Scientist: The target is poly [ADP-ribose] polymerase, with this sequence: MQYEWAEDDFDLPAGLSRLGHDEPVSGRKYVMYHGTTRQNAEAILTSGFRQSADGMLGRGVYLSRDLKKASCYPIGHPESDRAVIKVSVDVGKVIAINRQNHPYQKTWHDLGYDTAWVPPNCGMVRSGLEEDCVWDPDRIQIINIINPRPAHAYGYK

The starting binder is: MSKEIDYKKFLKFILKYPEVSDSLKGLVKELLKIKDKKEFLDAYFEEGQGYALELEDAYEDYEEAEQ

Backbone model:
């Protein structure tokens, strides 16, 4: 069965920006997305985000700028049981981490940065995917949850 | 289709995949030690989210190799 992922909100809330492929401007708030299981999304709604203890960019909360990319997570989990959390992020001070073994790849927060950003097509990963890692969960406010909806039957699409 | 994949088969593929970090390989080795399925999945979803980009790269090649 095919699924679609659509936002119902066409306008941004006041004071919130969309982030294309540009470097986030320090001090601004941006829309981002977090893909997870349905069960984990409910837990996050109840208890808030928690830092991952480690990851490619170290400790923090990992977010996508793109709804379609977020909808692909978790890797290998059935799409019918995924959910995407739409969030507002106060990005604070931002650093670009643009290669594996960058000197600050996992230590950027110790140096005073609040968000680490992997730019698209920078060579960090072969596919050129983009990602953000926000150290402090308190910078993240939940806007809503986006659930997968079955696509229309044959002949549509 | 919408079925979950064989996670342990995918993770074993990752141990041989040259383009993933030593950090991710370390996580994978720890995940493969977990016998209880619920505990395994909880850890995979919790600990794996920070490696989403590397997992997606590896998964594309894993799927092609399964063809």
């Amino acid at each position: 069965m095919q699924y679609e992922w659509a936002e119902d909100d066409f306008d941004l809330p006041a004071g919130l920006s969309r982030l294309g492929h540009d470097e986030p401007v320090s001090g601004r708030k941006y829309v981002m997305y977090h893909g997870t299981t349905r069960q984990n999304a409910e837990a996050i709604l109840t208890s808030g985000f928690r830092q991952s203890a480690d990851g490619m960019l170290g400790r923090g909360v990992y977010l996508s700028r793109d709804l379609k990319k977020a909808s692909c997570y978790p890797i290998g989990h059935p799409e019918s049981d995924r959910a995407v959390i739409k969030v507002s992020v106060d990005v604070g001070k931002v650093i670009a981490i643009n290669r594996q073994n960058h000197p600050y790849q996992k230590t950027w927060h110790d140096l005073g940065y609040d968000t680490a950003w992997v730019p698209p097509n920078c060579g960090m990963v072969r596919s050129g995917l983009e990602e953000d890692c926000v150290w402090d969960p308190d910078r993240i406010q939940i806007i809503n949850i986006i659930n997968p909806r079955p696509a229309h039957a044959y002949g549509y699409k | 289709m919408s079925k979950e994949i064989d996670y342990k088969k995918f993770l074993k593929f990752i141990l041989k995949y040259p383009e993933v970090s030593d950090s991710l390989k370390g996580l994978v080795k720890e995940l493969l030690k977990i016998k209880d399925k619920k505990e395994f999945l909880d850890a995979y979803f919790e600990e794996g989210q920070g490696y989403a980009l590397e997992l997606e790269d590896a998964y594309e090649d894993y799927e092609e190799a399964e063809q």

Colleague: Every structure and outcome here comes from a prediction model, so real binding may differ.

Scientist: The first step combines S2N and E56M. The binder's loop residue S2 only grazes the target, and E56, in helix 4, lies against the target's I75 and L129. Briefly, what does the pair do to binding?

Colleague: It improves predicted binding, and this design becomes the template we build on. N2 rests against the target's Y3 and hydrogen-bonds to S80. The binder's M56 keeps I75 and L129 and adds K69 and C72. Methionine plausibly suits these largely nonpolar surroundings better than a carboxylate, but either mutation could be responsible.

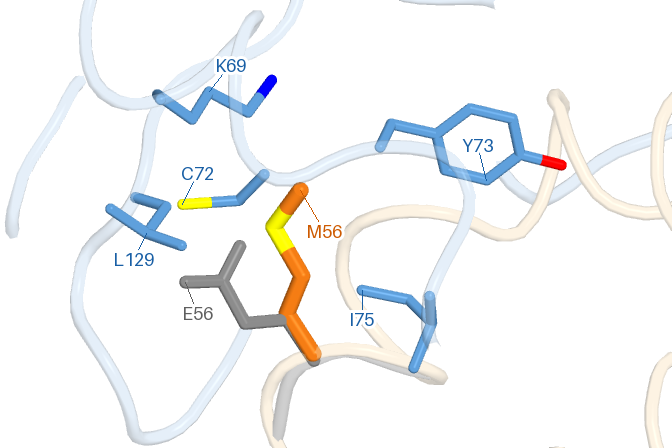
E56M beside target K69, C72, Y73, I75 and L129, with the old side chain gray, the new one orange and target residues blue. Each close-up shows one of several predicted models, with close polar atoms joined by dashes; some don't hold up in repeat predictions, and the text doesn't count them.

Scientist: The binder's E4, in the opening loop, leans on the target's P78. Suppose we swap in E4L. Would that be an upgrade?

Colleague: No, a predicted downgrade, so E4 stays. Leucine hardly reaches P78, and the binder's M1 and N2 lose backbone hydrogen bonds with the target's E79 and S80, respectively. The mutation may unsettle the whole loop.

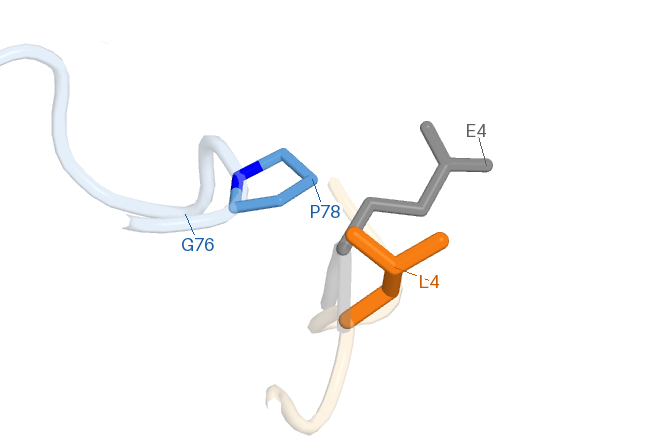
E4L with target G76 and P78.

Scientist: The binder's S23, in helix 2, hydrogen-bonds to the target's K106. Its D57, in helix 4, bonds to the target's R126 backbone and S127. Are S23V and D57I together likely to strengthen binding?

Colleague: No, they are predicted to weaken it, and both are dropped. V23 only skims the target, while I57 sits against V125 and S127. Neither side chain can hydrogen-bond, which probably explains the loss, though we can't divide the blame.

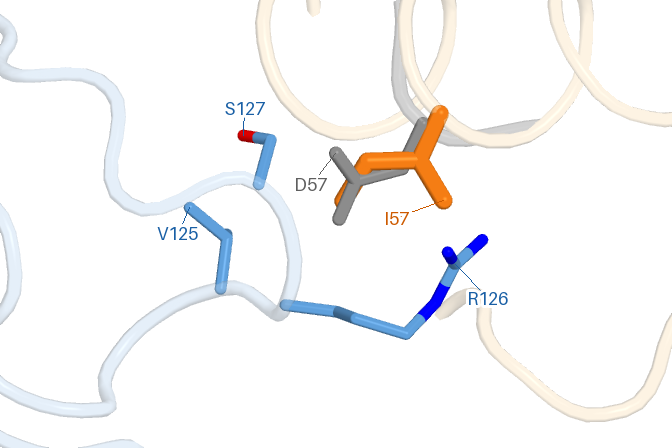
D57I with target V125, R126 and S127.

Scientist: The binder's M1 touches the target's G76 and makes a backbone hydrogen bond with E79. What happens to affinity with M1Q?

Colleague: Predicted affinity holds steady, and the template keeps M1. Glutamine gives up G76 but preserves the bond to E79, which suggests the methionine side chain contributes little.

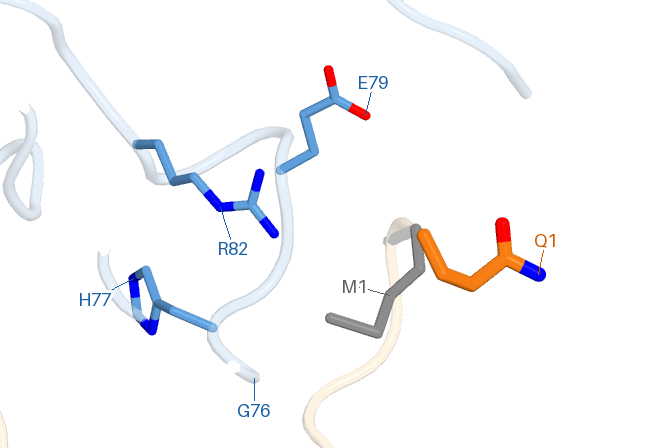
M1Q with target G76, H77, E79 and R82.

Scientist: The binder's N2 contacts the target's Y3 and S80. Its G50, in the loop before helix 4, shares a backbone hydrogen bond with the target's M56. Could N2H with G50Y cost some grip?

Colleague: Yes, the predicted grip loosens sharply, so neither is kept. H2 loses the bonds to S80. Y50 retains the backbone bond and presses against the target's S52 and Y62, while the binder's Q49 loses hold of H34 and G35. A large ring may distort a turn that suits glycine, but N2H could also contribute.

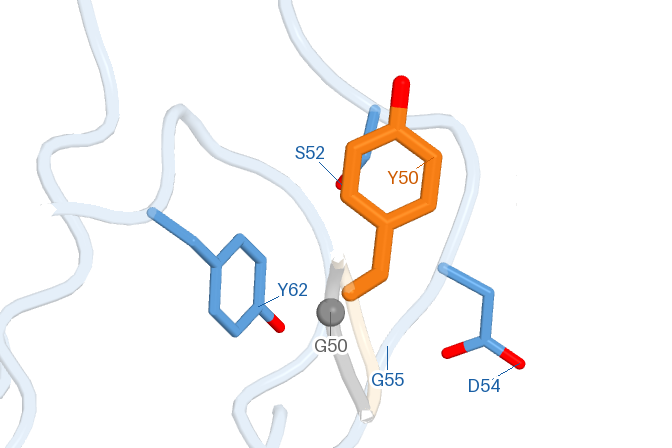
G50Y with target S52, D54, G55 and Y62.

Scientist: F10, in the binder's first helix, rests on the target's I75. Would F10Y make the binder better?

Colleague: Probably not; the prediction looks unchanged, and F10 stays. Tyrosine meets I75 too. The ring seems to do the work, and the hydroxyl finds no partner on the target.

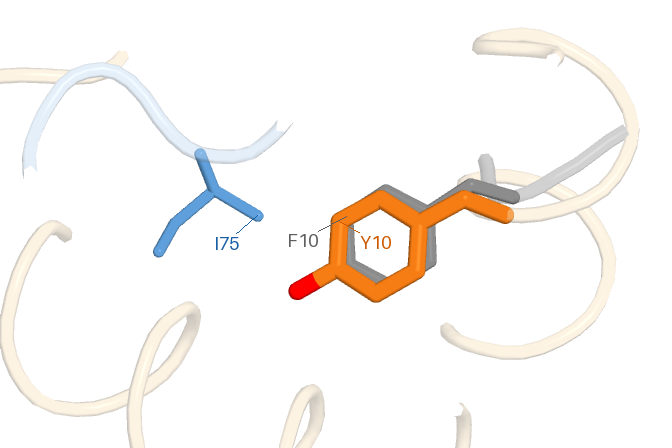
F10Y with target I75.

Scientist: D61, in the binder's helix 4, forms a salt bridge with the target's R126. How does D61E affect binding?

Colleague: No real effect is predicted, so we keep D61. Glutamate makes the same bridge, and the flexible arginine can presumably accommodate either length of acid.

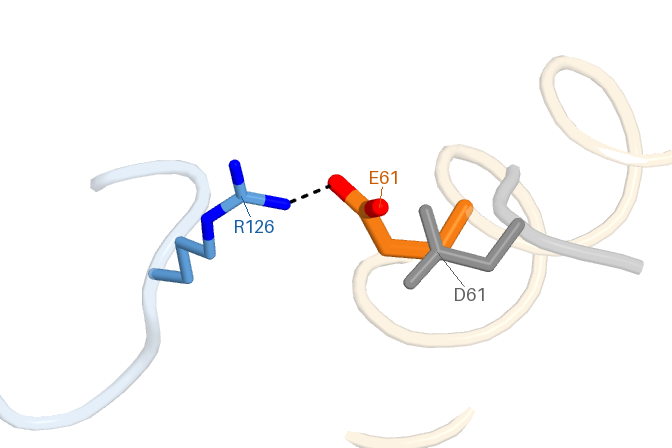
D61E with target R126.

Scientist: The binder's Y59, on that same helix, also touches the target's I75. Would swapping in Y59F be an upgrade?

Colleague: More of a wash in the model, and the template stands. Phenylalanine still covers I75. As at position 10, the hydroxyl appears optional beside this hydrophobic residue.

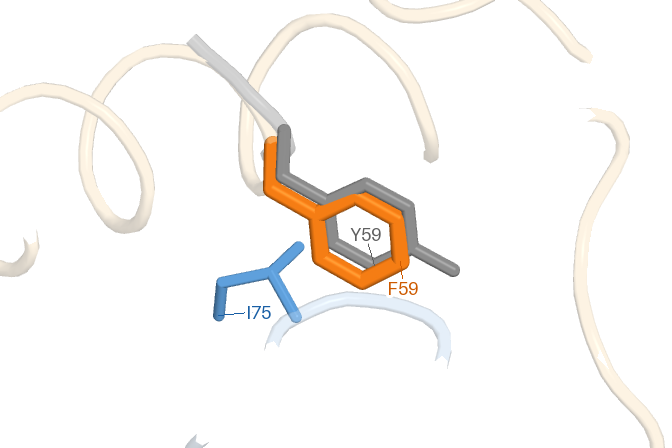
Y59F with target I75.

Scientist: The binder's loop residue Y51 lies over the target's D54 and G55. Is Y51R likely to strengthen binding?

Colleague: No, the model expects weaker binding, so Y51 remains. Arginine gains a salt bridge with D54, but brings its positive charge near the target's K106, which loses its hydrogen bond to the binder's S23. Repulsion and the missing ring may outweigh the new bridge.

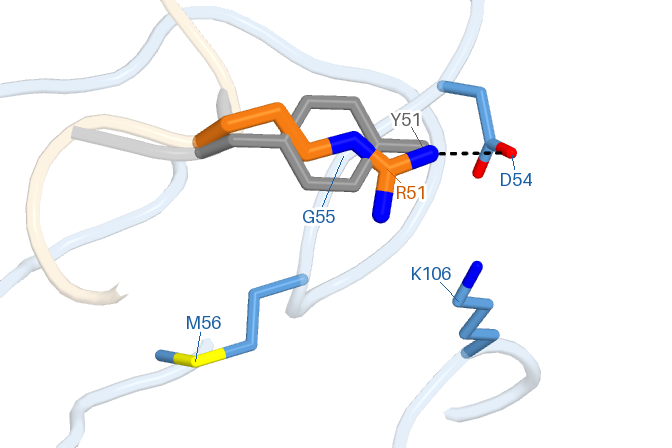
Y51R with target D54, G55, M56 and K106.

Scientist: E19, in a binder loop, also makes a salt bridge with the target's R126. What happens to affinity if we introduce E19D?

Colleague: Computed affinity stays level, and E19 is retained. The shorter acid still reaches R126, so charge again seems to matter more than length.

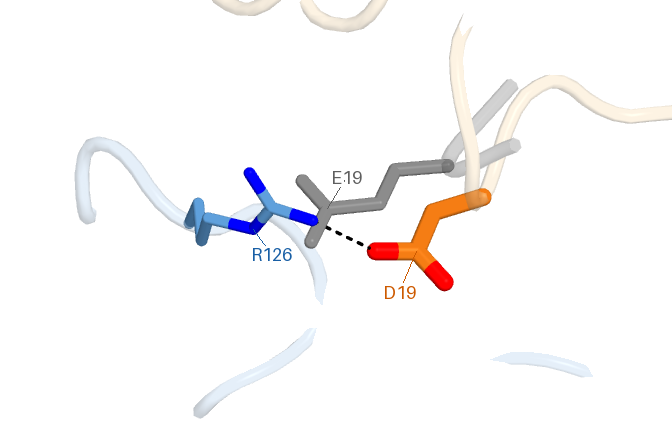
E19D with target R126.

Scientist: Q49, at the end of the binder's helix 3, fits against the target's H34 and Y73. It hydrogen-bonds to the G35 backbone, and its own backbone bonds to Y73. Could Q49Y cost some grip?

Colleague: Yes, the predicted grip is far looser, and the mutation is discarded. The model can't place this variant reliably, so there are no new contacts to trust. My guess is that a rigid ring is too bulky for the space glutamine occupies.

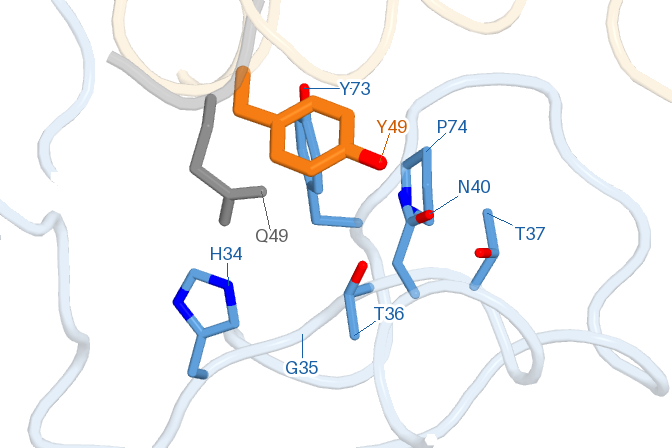
Q49Y laid onto the earlier design's pose, with target H34, G35, T36, T37, N40, Y73 and P74.

Scientist: K3, in the binder's opening loop, only brushes the target's G76 and P78. Would K3L make the binder better?

Colleague: Probably not; it looks worse in the prediction, so K3 stays. Leucine makes equally faint contact, which doesn't explain the drop. As with E4L, though, the binder's M1 and N2 lose contacts around the target's E79, S80 and Y3, so the effect may be indirect.

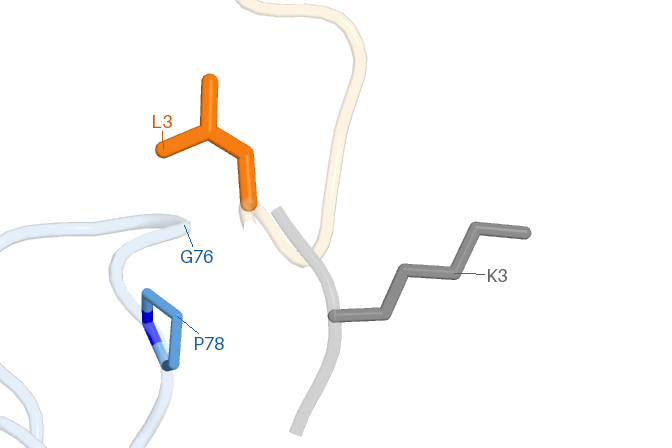
K3L with target G76 and P78, the old binder laid onto the new pose.

Scientist: The binder's L53, in helix 4, nestles among the target's M56, V125, L129, E130 and E131. In short, L53Y and binding?

Colleague: It badly impairs predicted binding, and the template keeps leucine. Tyrosine reaches the target's K69 and hydrogen-bonds to the E130 backbone, but leaves M56 and V125. The binder's own M56 also loses the target's L129. The ring is probably too large to sit where leucine does.

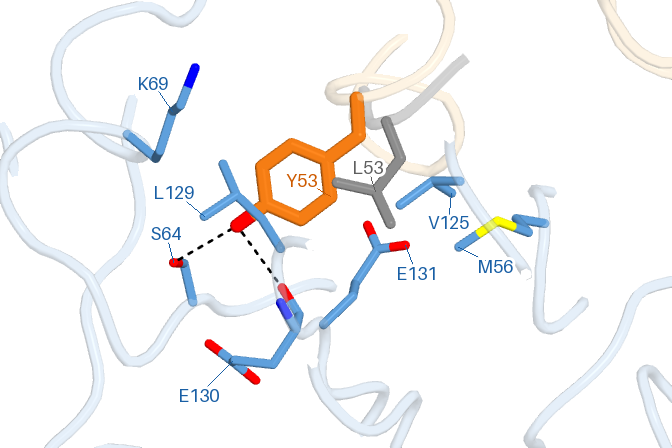
L53Y with target M56, S64, K69, V125, L129, E130 and E131.

Scientist: The binder's G48, in helix 3, hydrogen-bonds through its backbone to the target's Y73, as G50 does to the target's M56. Suppose we introduce G48A and G50M. Is that an upgrade?

Colleague: No, a large predicted downgrade, and both glycines stay. A48 has no stable contact with the target. M50 keeps its backbone bond and lies against S52, D54, G55 and Y62, but the binder's F45 loses its backbone bond to Y73. Added side chains may strain this turn. Both designs that enlarge G50 do poorly, yet each carries another mutation, so its role isn't isolated.

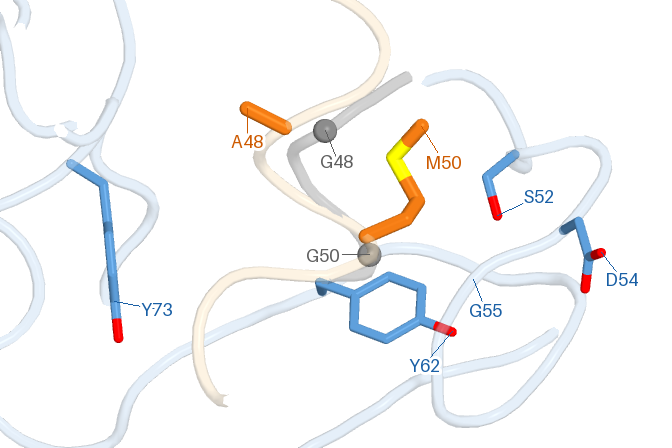
G48A and G50M with target S52, D54, G55, Y62 and Y73.

Scientist: F45, in the binder's helix 3, lies against the target's T37, P74 and H77, besides that backbone bond to Y73. Is F45D likely to strengthen binding?

Colleague: Yes, that's the prediction, and this becomes the new template. Aspartate hydrogen-bonds to the target's T36 and T37, including the T37 backbone, while keeping P74 and Y73. The binder's Y7 now lies against H77 and bonds to it. The threonines offer hydrogen-bond donors that a phenyl ring can't use, which probably favors the small carboxylate.

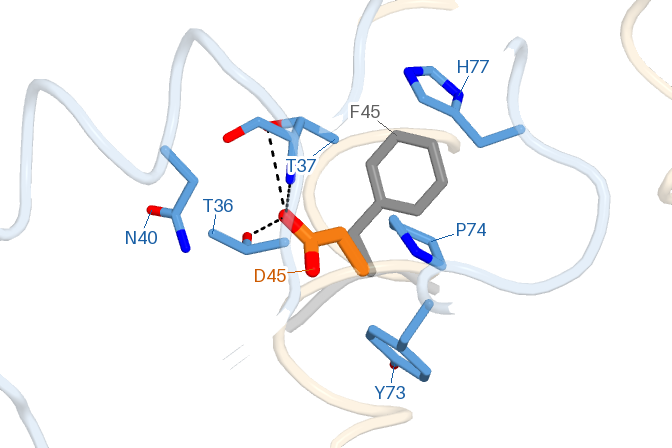
F45D with target T36, T37, N40, Y73, P74 and H77.

Scientist: In this template, the binder's L53 touches the target's V118 along with M56, V125 and L129 through E131. What happens to affinity with L53N?

Colleague: Predicted affinity is about the same, so L53 stays. Asparagine gives up the target's M56, V118 and E131, but still touches V125 and L129, and hydrogen-bonds to K69 and the backbones of L129 and E130. Those bonds may offset the lost packing. Taken with L53Y, this suggests size matters more here than polarity.

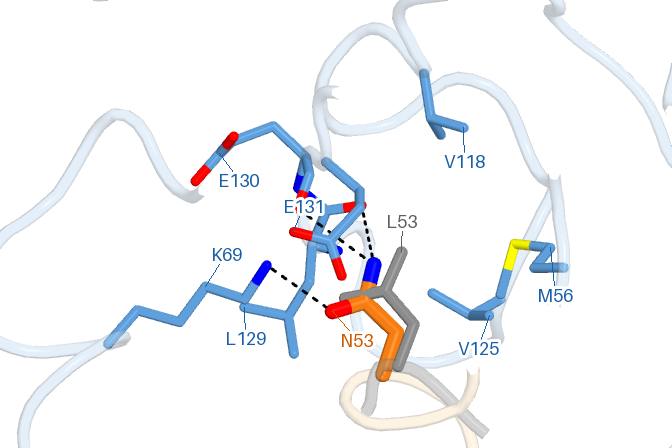
L53N with target M56, K69, V118, V125, L129, E130 and E131.

Scientist: The binder's D57 lies against the target's R126 and hydrogen-bonds to both it and S127. Could D57Q cost some grip?

Colleague: No, the modelled grip stays as before, and the template keeps D57. Glutamine loses S127 but still touches R126 and bonds to its backbone. Neither the charge nor the S127 bonds seem essential. Reaching the R126 backbone, which isoleucine doesn't do, may be enough.

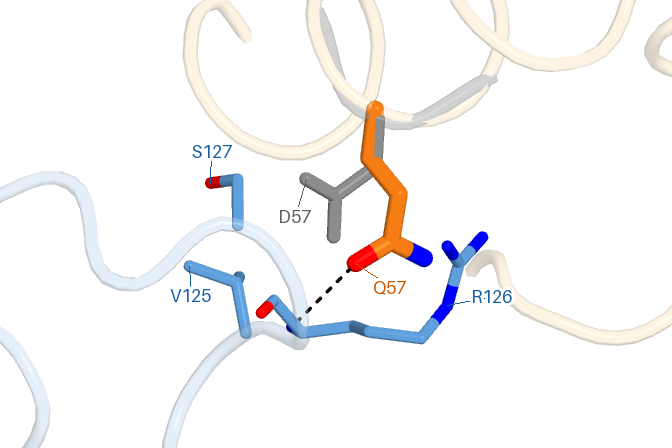
D57Q with target V125, R126 and S127.

Scientist: Which design comes out best overall?

Colleague: The one carrying S2N, E56M and F45D. It is predicted to bind far better than the start, with a confidently modelled interface. Its sequence is: MNKEIDYKKFLKFILKYPEVSDSLKGLVKELLKIKDKKEFLDAYDEEGQGYALELMDAYEDYEEAEQ

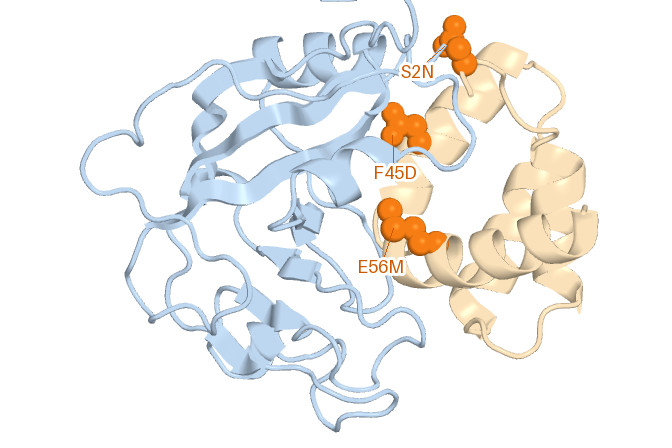
The final complex, with the target pale blue, the binder pale orange and the side chains that differ from the start as orange spheres.

Scientist: So what does this target want from a binder?

Colleague: The predictions favor matching each patch in both chemistry and size. Around the target's I75 and L129, they favor nonpolar surfaces: an aromatic ring at binder positions 10 and 59, and methionine at 56. That methionine arrives together with the asparagine at 2, which bonds to the target's S80, so they share the credit.

The polar patches favor hydrogen-bond partners and complementary charge. That means aspartate at binder position 45 for the target's T36 and T37, acids of either length at 19 and 61 for R126, and aspartate or glutamine at 57 for the R126 backbone.

The binder's central stretch appears to have little room to spare. The predictions favor keeping Q49 and Y51 and, less certainly, the glycines at 48 and 50, with a medium-sized residue such as leucine or asparagine at 53. They argue against tyrosine at 49 or 53, a positive charge at 51 near the target's K106, leucine at 3 or 4, and making 23 and 57 nonpolar together.